# Editing an antibody against an Impact N-terminal domain-containing protein

The target, an Impact N-terminal domain-containing protein from Candidatus Kaiserbacteria: MLEDRGSRYAVTIAHVAGKEDLLHVLSKLQSDDYFKTADHNSWAMIVVHDGVRYEFSNDDGETGAGKVILREMQKADITNAVSVVTRHFGGIKLERDRYAHIQTATRGALQKAREHHAE

The starting antibody Fv: VH: QVQLVQSGGGVVQPRRSLRLSCAASGFTFSKHDMHWVRQAPGKGLEWVAVIPYKRGRTYYADSVKGRFTVSRDNSKNTLYLQMNSLRAEDTSVYYCARLGSLVTASGNEVNVIDTWGQGTLVTVSS VL: QPVLTQPPSASGSPGQRVTISCSGSSSNIELININWYQQLPGTAPKLLIYSDDNRPSGVPDRFSGSKSGTSASLAISGLQSEDEAVYYCAAADPVSEGPWVFGGGTKLTVL

Backbone model:
């Protein structure tokens, strides 16, 4: 499980085999004040079970975020994982497209996750 | 059945105030962001305000900032828009709208404005 | 702030197929969910298409959405007289959290 906390976003990556593992990960995050007080914990999940690929996502109030996260996981060819993008918005107006921020943060965290496993 | 029922419109003079109400039923009101969207006669839709269900923060269009206040009472399942210092250009039908959660055919859960109230006409006229 | 541009009008005859375009400003709409609303005369908007190409329950399958490059489209096949309405594309603002952006609307006339 990799966690990447940038200035505006944090990304948590965990291994999952299905819905039960997903619910455990989400419940565990909600026990931590950082994630509990976040404005959004958007996520995407890819699971391969018996050769069948399943893809799920959830915006968690950040409209469109789930699709962006899922697309980055597809590009990285990451399976049996959930990527959770946590956002705290402190009333500061963004200078860049917020979906581009989600894309960049997710991509960076996925790259770090692959580098750790390769090493 | 998800339902948003609006009230509180009418004719009002410039620089006066009016409060709109939007009563919700058929869903857990306290778990949804709520929006106001308006439409001037013969014109398109213009987003006005949102009140998220978390954190109590509110956001406004620049055209109404400082004059309008969105609020909610979760115990009454009711959304409000307080409109102060009204101007002729505020004349519109005002809609309340819910940010819902819908599941796509592939199983993705997305947030979208999915349900609208019937609209309330506000006319600002001398 | 992004602008969603629609033609102001469109027309078709009963039984025909009509498409209504929605294009972004200089910003790429690839990352943005495009939604479509139908507003029948004198009524509130109704969600017709969400997340580019999904229909909510109760919307006939003759309505479809697509998105490619810098443009999104609503298609209506088997056009019927009751389809005469104004159609809006819409999205959550990709920069500021909170605001929603609506296209200018396309008035569809059934001939």
């Amino acid at each position: 499980m990799l966690e990447d906390r940038g200035s505006r976003y944090a990304v948590t990556i965990a291994h999952v085999a299905g819905k039960e593992d997903l619910l455990h990960v989400l419940s565990k995050l909600q026990s931590d004040d950082y994630f509990k007080t976040a404005d959004h914990n958007s996520w995407a999940m890819i699971v391969v079970h018996d050769g069948v690929r399943y893809e799920f996502s959830n915006d968690d109030g950040e409209t469109g975020a789930g699709k962006v996260i899922l697309r980055e996981m597809q590009k990285a060819d990451i399976t049996n994982a959930v990527s959770v993008v946590t956002r705290h918005f402190g009333g500061i107006k963004l200078e860049r497209d917020r979906y581009a921020h989600i894309q960049t943060a997710t991509r960076g965290a996925l790259q770090k996750a692959r580098e750790h496993h390769a090493e | 059945q998800v339902q948003l029922v609006q009230s509180g419109g009418g004719v009002v003079q410039p620089r006066r105030s009016l409060r709109l109400s939007c009563a919700a039923s058929g869903f857990t009101f306290s778990k949804h962001d709520m929006h106001w969207v308006r439409q001037a006669p013969g014109k398109g839709l213009e987003w006005v305000a949102v009140i998220p269900y978390k954190r109590g923060r509110t956001y406004y269009a620049d055209s109404v900032k400082g004059r309008f206040t969105v609020s909610r009472d979760n115990s009454k399942n009711t959304l409000y828009l307080q409109m102060n210092s009204l101007r002729a250009e505020d004349t519109s039908v005002y809609y309340c709208a819910r940010l819902g959660s819908l599941v796509t055919a592939s199983g993705n859960e997305v947030n979208v404005i999915d349900t609208w109230g019937q609209g309330t006409l506000v006319t600002v006229s001398s | 702030q992004p602008v969603l541009t629609q033609p102001p009008s469109a027309s078709g005859s009963p039984g025909q197929r009509v498409t209504i375009s929605c294009s972004g400003s200089s910003s790429n709409i690839e990352l943005i969910n495009i939604n479509w609303y139908q507003q029948l005369p004198g009524t509130a908007p109704k969600l017709l298409i969400y997340s580019d190409d999904n229909r909510p329950s109760g919307v006939p399958d003759r309505f479809s959405g697509s998105k490619s490059g810098t443009s999104a489209s609503l298609a209506i096949s088997g056009l019927q007289s009751e389809d005469e309405a104004v159609y809006y594309c819409a999205a959550a603002d990709p920069v500021s959290e909170g605001p929603w952006v609506f296209g200018g609307g396309t008035k569809l006339t059934v001939l």

Antibody residues carry H: for the heavy chain or L: for the light chain, and target residues have no prefix. Numbering is sequential along each chain.

The site centers on a strand and loop running from Ser57 to Thr63. In CDR-H3, H:Asn108, H:Glu109 and H:Asn111 hydrogen-bond along this stretch, largely through backbone atoms. CDR-L3 holds Arg98 and reaches His40 and Arg87, while L:Leu31 and L:Ile32 lie against Tyr99. L:Glu30 and L:Asp52 form salt bridges with Arg71 and Lys67, respectively, and H:Arg55 bonds to the backbone of Thr37 and Ala38.

All structures here come from models, and all binding effects are predicted from them rather than measured. Each step edits the current lead, initially the starting design, and its edits carry forward only if it ranks higher.

## H: arginine 57 to tryptophan, glutamate 109 to histidine; L: serine 96 to tryptophan

Can I order these edits without worrying about losing binding?

No, predicted binding drops sharply, and the complex cannot be modelled reliably. H:Glu109 pairs its backbone with Ser57 and Asp59 and hydrogen-bonds to Asn58, while the other two residues only graze the target. Histidine may disturb that pairing, or the tryptophans may crowd the rim.

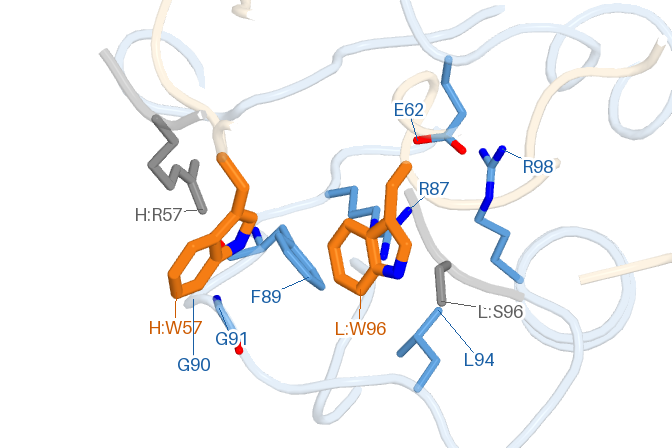
L: serine 96 and H: arginine 57 to tryptophan, overlaid on the earlier pose near Phe89 and Arg98, with old side chains gray, new ones orange and target residues blue. Dashes in these pictures mark polar contacts in a single prediction; some don't hold up in repeat predictions, and the text doesn't count them.

## H: glycine 107 to alanine, asparagine 111 to methionine; L: valine 95 to alanine, serine 96 to methionine

Does this variant bind less well than the current lead?

Yes, it is predicted to bind less well. H:Ala107 gains packing against Phe56 and L:Met96 against Leu94, while L:Ala95 stays peripheral. H:Met111 rests on the central loop but loses the hydrogen bond to the Gly61 backbone, and H:Arg55 releases Thr37. The added nonpolar contact may not repay those polar losses.

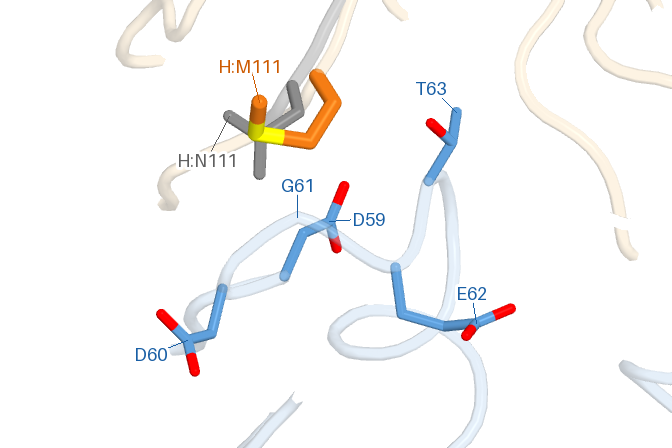
H: asparagine 111 to methionine, beside the loop from Asp59 to Thr63.

## H: proline 52 to threonine, asparagine 111 to threonine; L: isoleucine 32 to glutamine, proline 94 to leucine

What is the effect on binding?

Negative, by prediction. H:Thr111 hydrogen-bonds to Asp59 and Thr63 but gives up Gly61. L:Gln32 loosens the packing on Tyr99, and L:Leu94 loses the backbone pairing with Arg98. H:Thr52, like the proline, makes no lasting contact. Any of the losses could contribute.

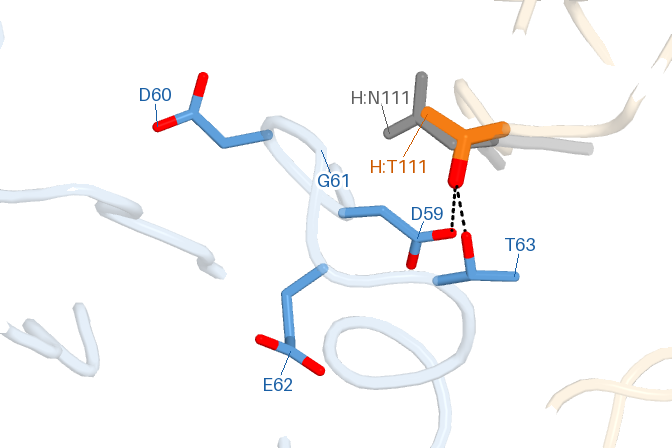
H: asparagine 111 to threonine, with Asp59, Gly61 and Thr63.

## H: tyrosine 59 to phenylalanine; L: alanine 92 to glutamine

In which direction does this pair push binding?

Steeply downward in the prediction, with no dependable placement of the antibody. L:Ala92 sits against Thr63, where glutamine may be too long. H:Tyr59 only brushes Phe89, though losing its hydroxyl could also matter.

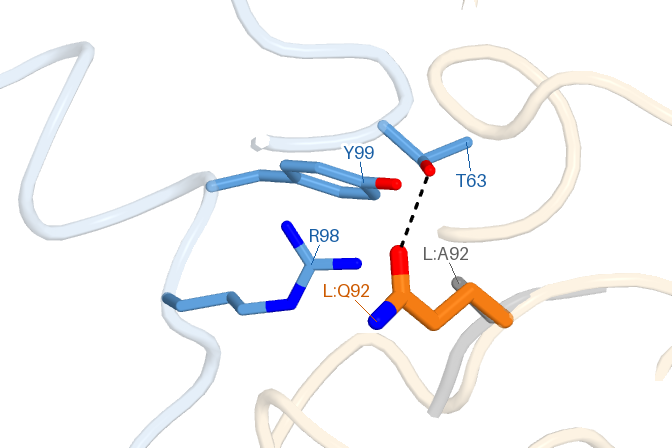
L: alanine 92 to glutamine, near Thr63, Arg98 and Tyr99.

## H: leucine 99 to valine; L: glutamate 30 to threonine, aspartate 52 to isoleucine

Could you tell me whether these edits improve or spoil binding?

They are predicted to spoil it badly, leaving the binding geometry uncertain. H:Leu99 has only a glancing contact with Thr63, so the likelier cause is removing both acids that pair with Arg71 and Lys67 on the target's helix.

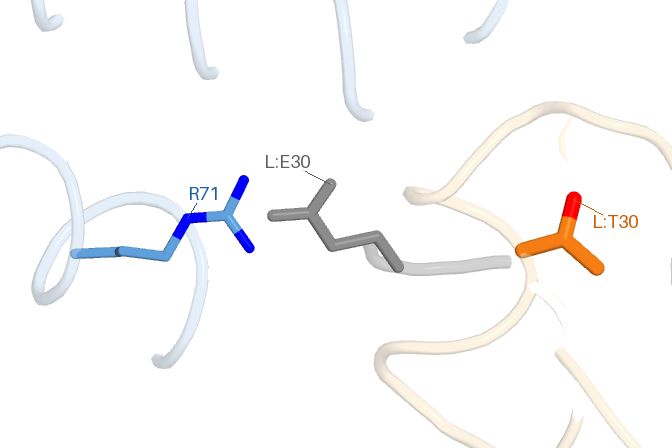
L: glutamate 30 to threonine, overlaid on the earlier pose beside Arg71.

## H: serine 106 to lysine, valine 110 to alanine; L: valine 95 to methionine

What happens to binding in this variant?

It is expected to fall a long way, and no trustworthy complex emerges. The original residues merely skim Glu55, Asp59 and the Leu94 to Arg98 stretch, respectively, so their contacts do not explain the result.

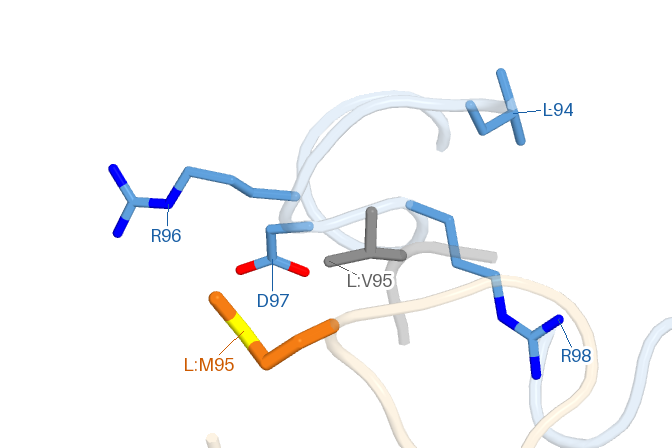
L: valine 95 to methionine, near Leu94, Arg96, Asp97 and Arg98.

## H: tyrosine 59 to arginine, leucine 99 to proline

Can I make these two edits without sacrificing binding?

No, computed binding is far weaker, with no settled pose. The old contacts with Phe89 and Thr63 are faint. Proline restricts the backbone and might distort CDR-H3, but its effect cannot be separated from the arginine's.

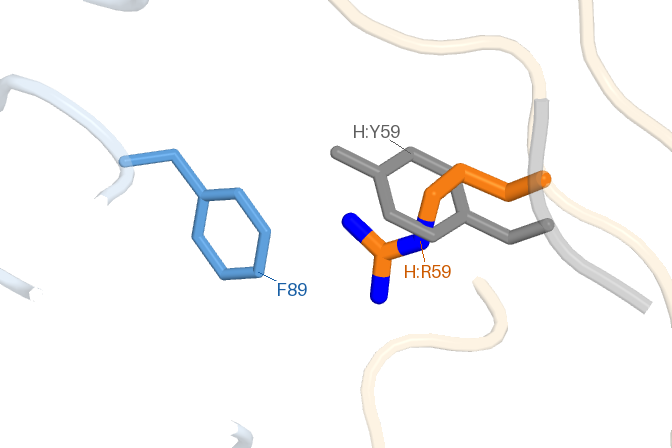
H: tyrosine 59 to arginine, beside Phe89.

## L: glutamate 30 to methionine, aspartate 93 to glutamate

Is this a weaker binder than the current lead?

Yes, much weaker in the model, which cannot place it with confidence. Methionine cannot keep the salt bridge to Arg71. L:Asp93 bonds to Arg98 through its backbone, so lengthening its side chain may act indirectly, by reshaping CDR-L3.

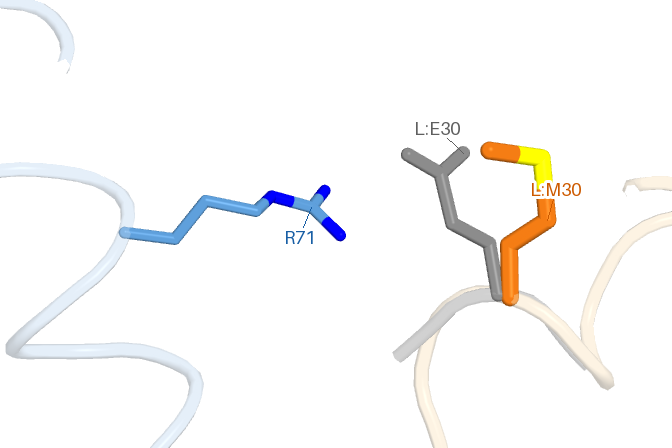
L: glutamate 30 to methionine, overlaid on the earlier pose beside Arg71.

## H: arginine 55 to leucine, valine 110 to isoleucine; L: aspartate 93 to leucine

In brief, what is the effect on binding?

The predicted effect is strongly negative, and the new contacts are unresolved. Leucine's side chain cannot replace the hydrogen bonds from H:Arg55 to Thr37 and Ala38. L:Leu93 may also unsettle the loop holding Arg98, whereas H:Val110 has little contact to lose.

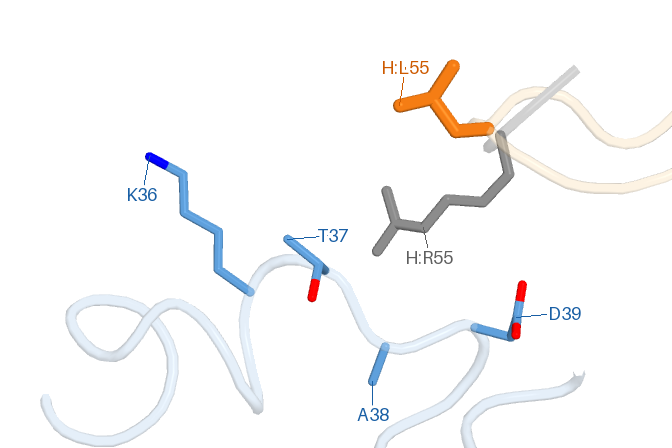
H: arginine 55 to leucine, overlaid on the earlier pose near Thr37, Ala38 and Asp39.

## H: glutamate 109 to asparagine; L: proline 94 to lysine

Which way does this step move binding?

Nowhere much: predicted binding stays about the same, and the starting design remains the current lead. The antibody docks differently, however. H:Asn109 bonds to Ser27, away from the central strand, and L:Lys94 lies near Ser57 and Asn58 instead of Arg98. The tie therefore says little about either edit in the original arrangement.

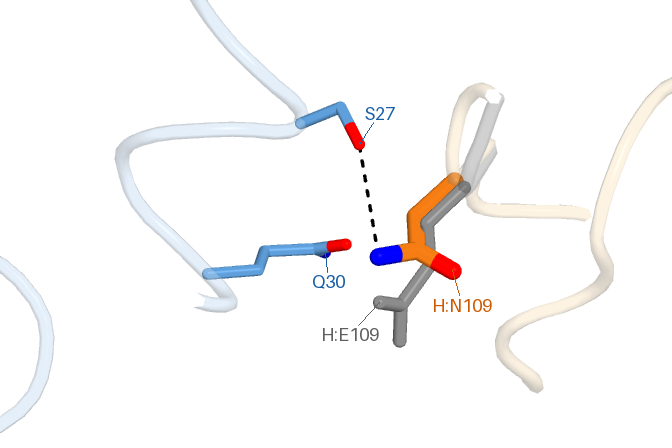
H: glutamate 109 to asparagine near Ser27 and Gln30, with the old binder overlaid on the new pose.

## H: asparagine 108 to serine; L: serine 96 to aspartate

Do these edits tend to help or harm binding?

They are predicted to help, and both enter the current lead. H:Ser108 keeps the hydrogen bonds and packing with Ser57 using a smaller side chain. L:Asp96 replaces a faint contact at Arg98 with a salt bridge to the target's Arg96. That charge pairing is a plausible contributor, though neither edit is tested alone. Elsewhere, H:Lys54 gains a bond to Ala38, while contacts with Thr37 and Tyr99 loosen.

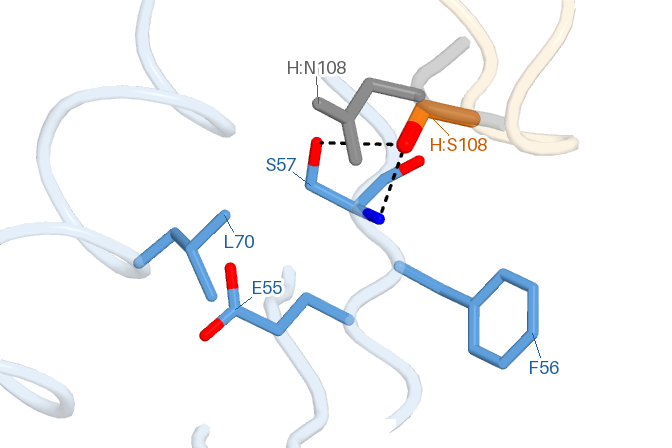
H: asparagine 108 to serine, beside Glu55, Phe56 and Ser57.

## H: serine 108 to asparagine, glutamate 109 to leucine; L: isoleucine 32 to phenylalanine

What becomes of binding here?

It falls heavily in the prediction, without a credible docking. H:Asn108 already fits Ser57 in the starting design, so suspicion rests more on the other edits. H:Leu109 offers Asn58 no polar side chain, and L:Phe32 may be too bulky beside Lys67 and Tyr99.

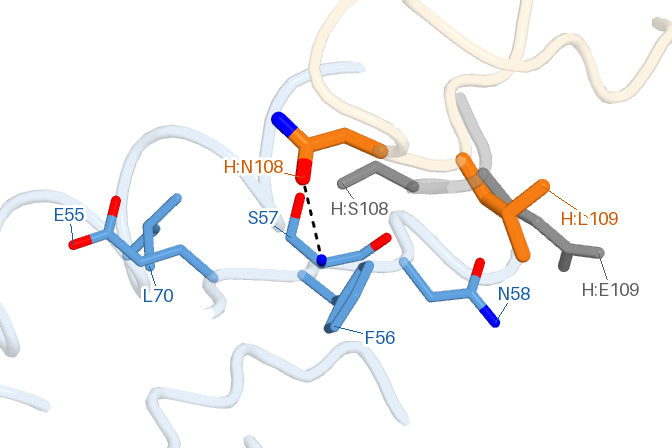
H: glutamate 109 to leucine and serine 108 to asparagine, along Glu55 to Asn58.

## H: glycine 56 to leucine; L: leucine 31 to isoleucine, asparagine 33 to arginine

Can I order this variant and expect to keep binding?

No, a large loss is predicted, and the pose is indeterminate. L:Asn33 hydrogen-bonds to Lys67, which arginine could repel. L:Ile31 changes the shape that rests against Arg71, and replacing H:Gly56, which has no stable target contact, may strain CDR-H2.

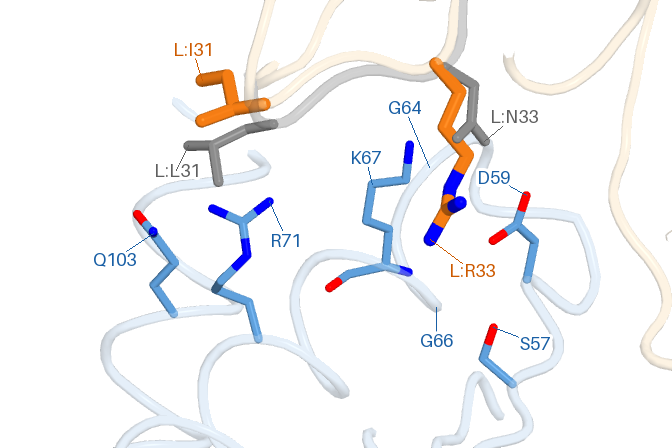
L: leucine 31 to isoleucine and asparagine 33 to arginine, overlaid on the earlier pose near Lys67 and Arg71.

## H: arginine 57 to glutamate, serine 108 to leucine; L: glutamate 30 to tyrosine

Does this combination bind less well than the current lead?

Yes, far less well by prediction, and in another orientation. H:Arg57 forms a salt bridge with Glu95 in the current lead, whereas H:Glu57 bonds to Thr63 near the like-charged Asp59. H:Leu108 leaves Ser57, and L:Tyr30 moves from around Arg71 to Ala17 and Gly18. The charge reversal and lost hydrogen bonds may undermine the original fit.

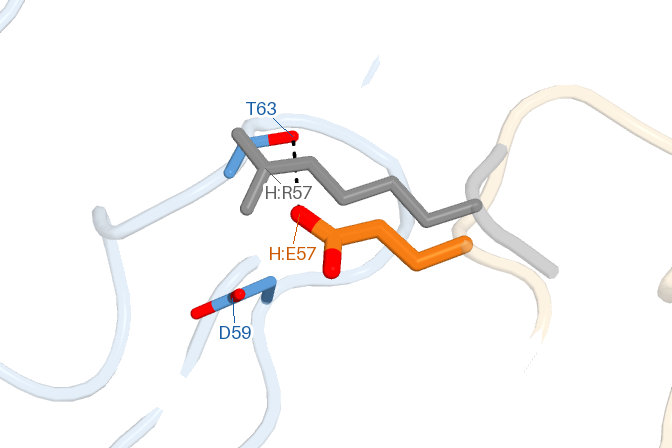
H: arginine 57 to glutamate near Asp59 and Thr63, with the old binder overlaid on the new pose.

## H: leucine 99 to phenylalanine, glutamate 109 to asparagine; L: valine 95 to lysine

What verdict describes the effect on binding?

Positive, as modelled, and all three edits join the current lead. H:Phe99 packs against Gly61, whose lack of a side chain may leave room for the ring. H:Asn109 loses the hydrogen bond to Asn58 but keeps the backbone pairing with Ser57 and Asp59. L:Lys95 gives up valine's backbone bonds to Asp97 and Arg98. Meanwhile H:Val110 settles against Asp59, H:Asn111 bonds to Thr63 and L:Leu31 meets Tyr99, suggesting a better overall fit.

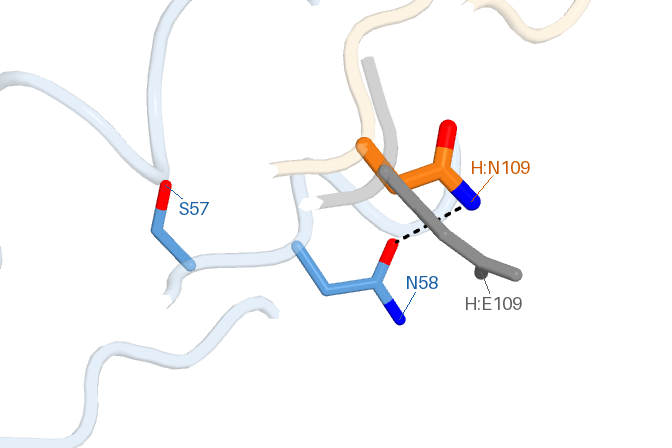
H: glutamate 109 to asparagine, beside Ser57 and Asn58.

## H: proline 52 to isoleucine; L: asparagine 33 to glutamine, proline 94 to lysine, proline 99 to glutamate

In which direction do these edits push binding?

Upward, in the prediction, and all four are kept. The longer L:Gln33 retains the hydrogen bond to Lys67 and adds packing against it and Gly64. L:Lys94 preserves the backbone pairing with Arg98 while leaning on Asp97 instead of Tyr99. H:Ile52 and L:Glu99 make no persistent contact. Removing H:Pro52 may nonetheless let CDR-H2 adjust, since H:Lys54 and H:Arg55 now engage Asp39, and H:Arg55 regains Thr37.

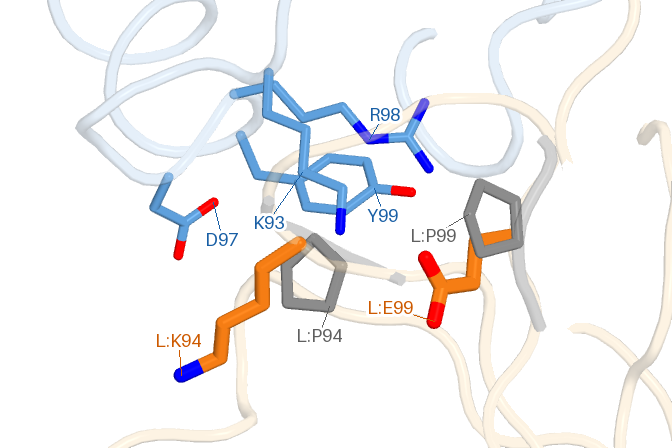
L: proline 94 to lysine and proline 99 to glutamate, with Lys93, Asp97, Arg98 and Tyr99.

## The resulting design

This variant is the best overall, with a confidently modelled interface and far better predicted binding than the start. It carries H:Ile52, H:Phe99, H:Ser108, H:Asn109, L:Gln33, L:Lys94, L:Lys95, L:Asp96 and L:Glu99.

Its sequence: VH: QVQLVQSGGGVVQPRRSLRLSCAASGFTFSKHDMHWVRQAPGKGLEWVAVIIYKRGRTYYADSVKGRFTVSRDNSKNTLYLQMNSLRAEDTSVYYCARFGSLVTASGSNVNVIDTWGQGTLVTVSS VL: QPVLTQPPSASGSPGQRVTISCSGSSSNIELIQINWYQQLPGTAPKLLIYSDDNRPSGVPDRFSGSKSGTSASLAISGLQSEDEAVYYCAAADKKDEGEWVFGGGTKLTVL

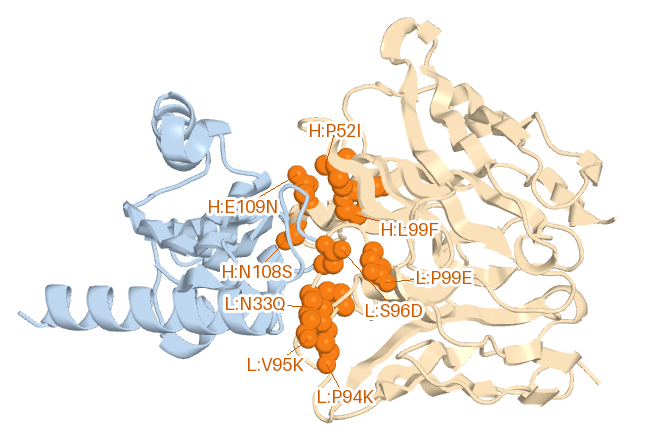
The whole final complex, with the target pale blue, the binder pale orange and side chains that differ from the start as orange spheres.

## What does this target want from a binder?

The predictions favor a CDR-H3 that hydrogen-bonds along Ser57 to Thr63, using compact polar residues at H:108, H:109 and H:111, with an aromatic H:99 against Gly61. They also favor a small L:92 beside Thr63 and a backbone at L:93 and L:94 that holds Arg98. Charged residues at L:94 to L:96 suit the target's charged Lys93 to Asp97 loop, although partners shift: L:Asp96 ends up against Lys93, without its Arg96 salt bridge.

Around this core, the favored design offers Asp39 the basic H:Arg55 and H:Arg57, Lys67 the polar L:Gln33 and acidic L:Asp52, and His40 and Arg87 the acidic L:Glu97. Aliphatic side chains at L:31 and L:32 cover Tyr99.

The predictions discourage replacing H:Asn111, putting leucine at H:108 or H:109, placing positive charge beside Lys67, or removing the CDR-H2 arginines or the acids at L:30 and L:52. Every step combines edits, so these preferences are inferences, and context matters: H:Asn109 and L:Lys94 bring no predicted gain as a pair on the starting design, yet both belong to the best one.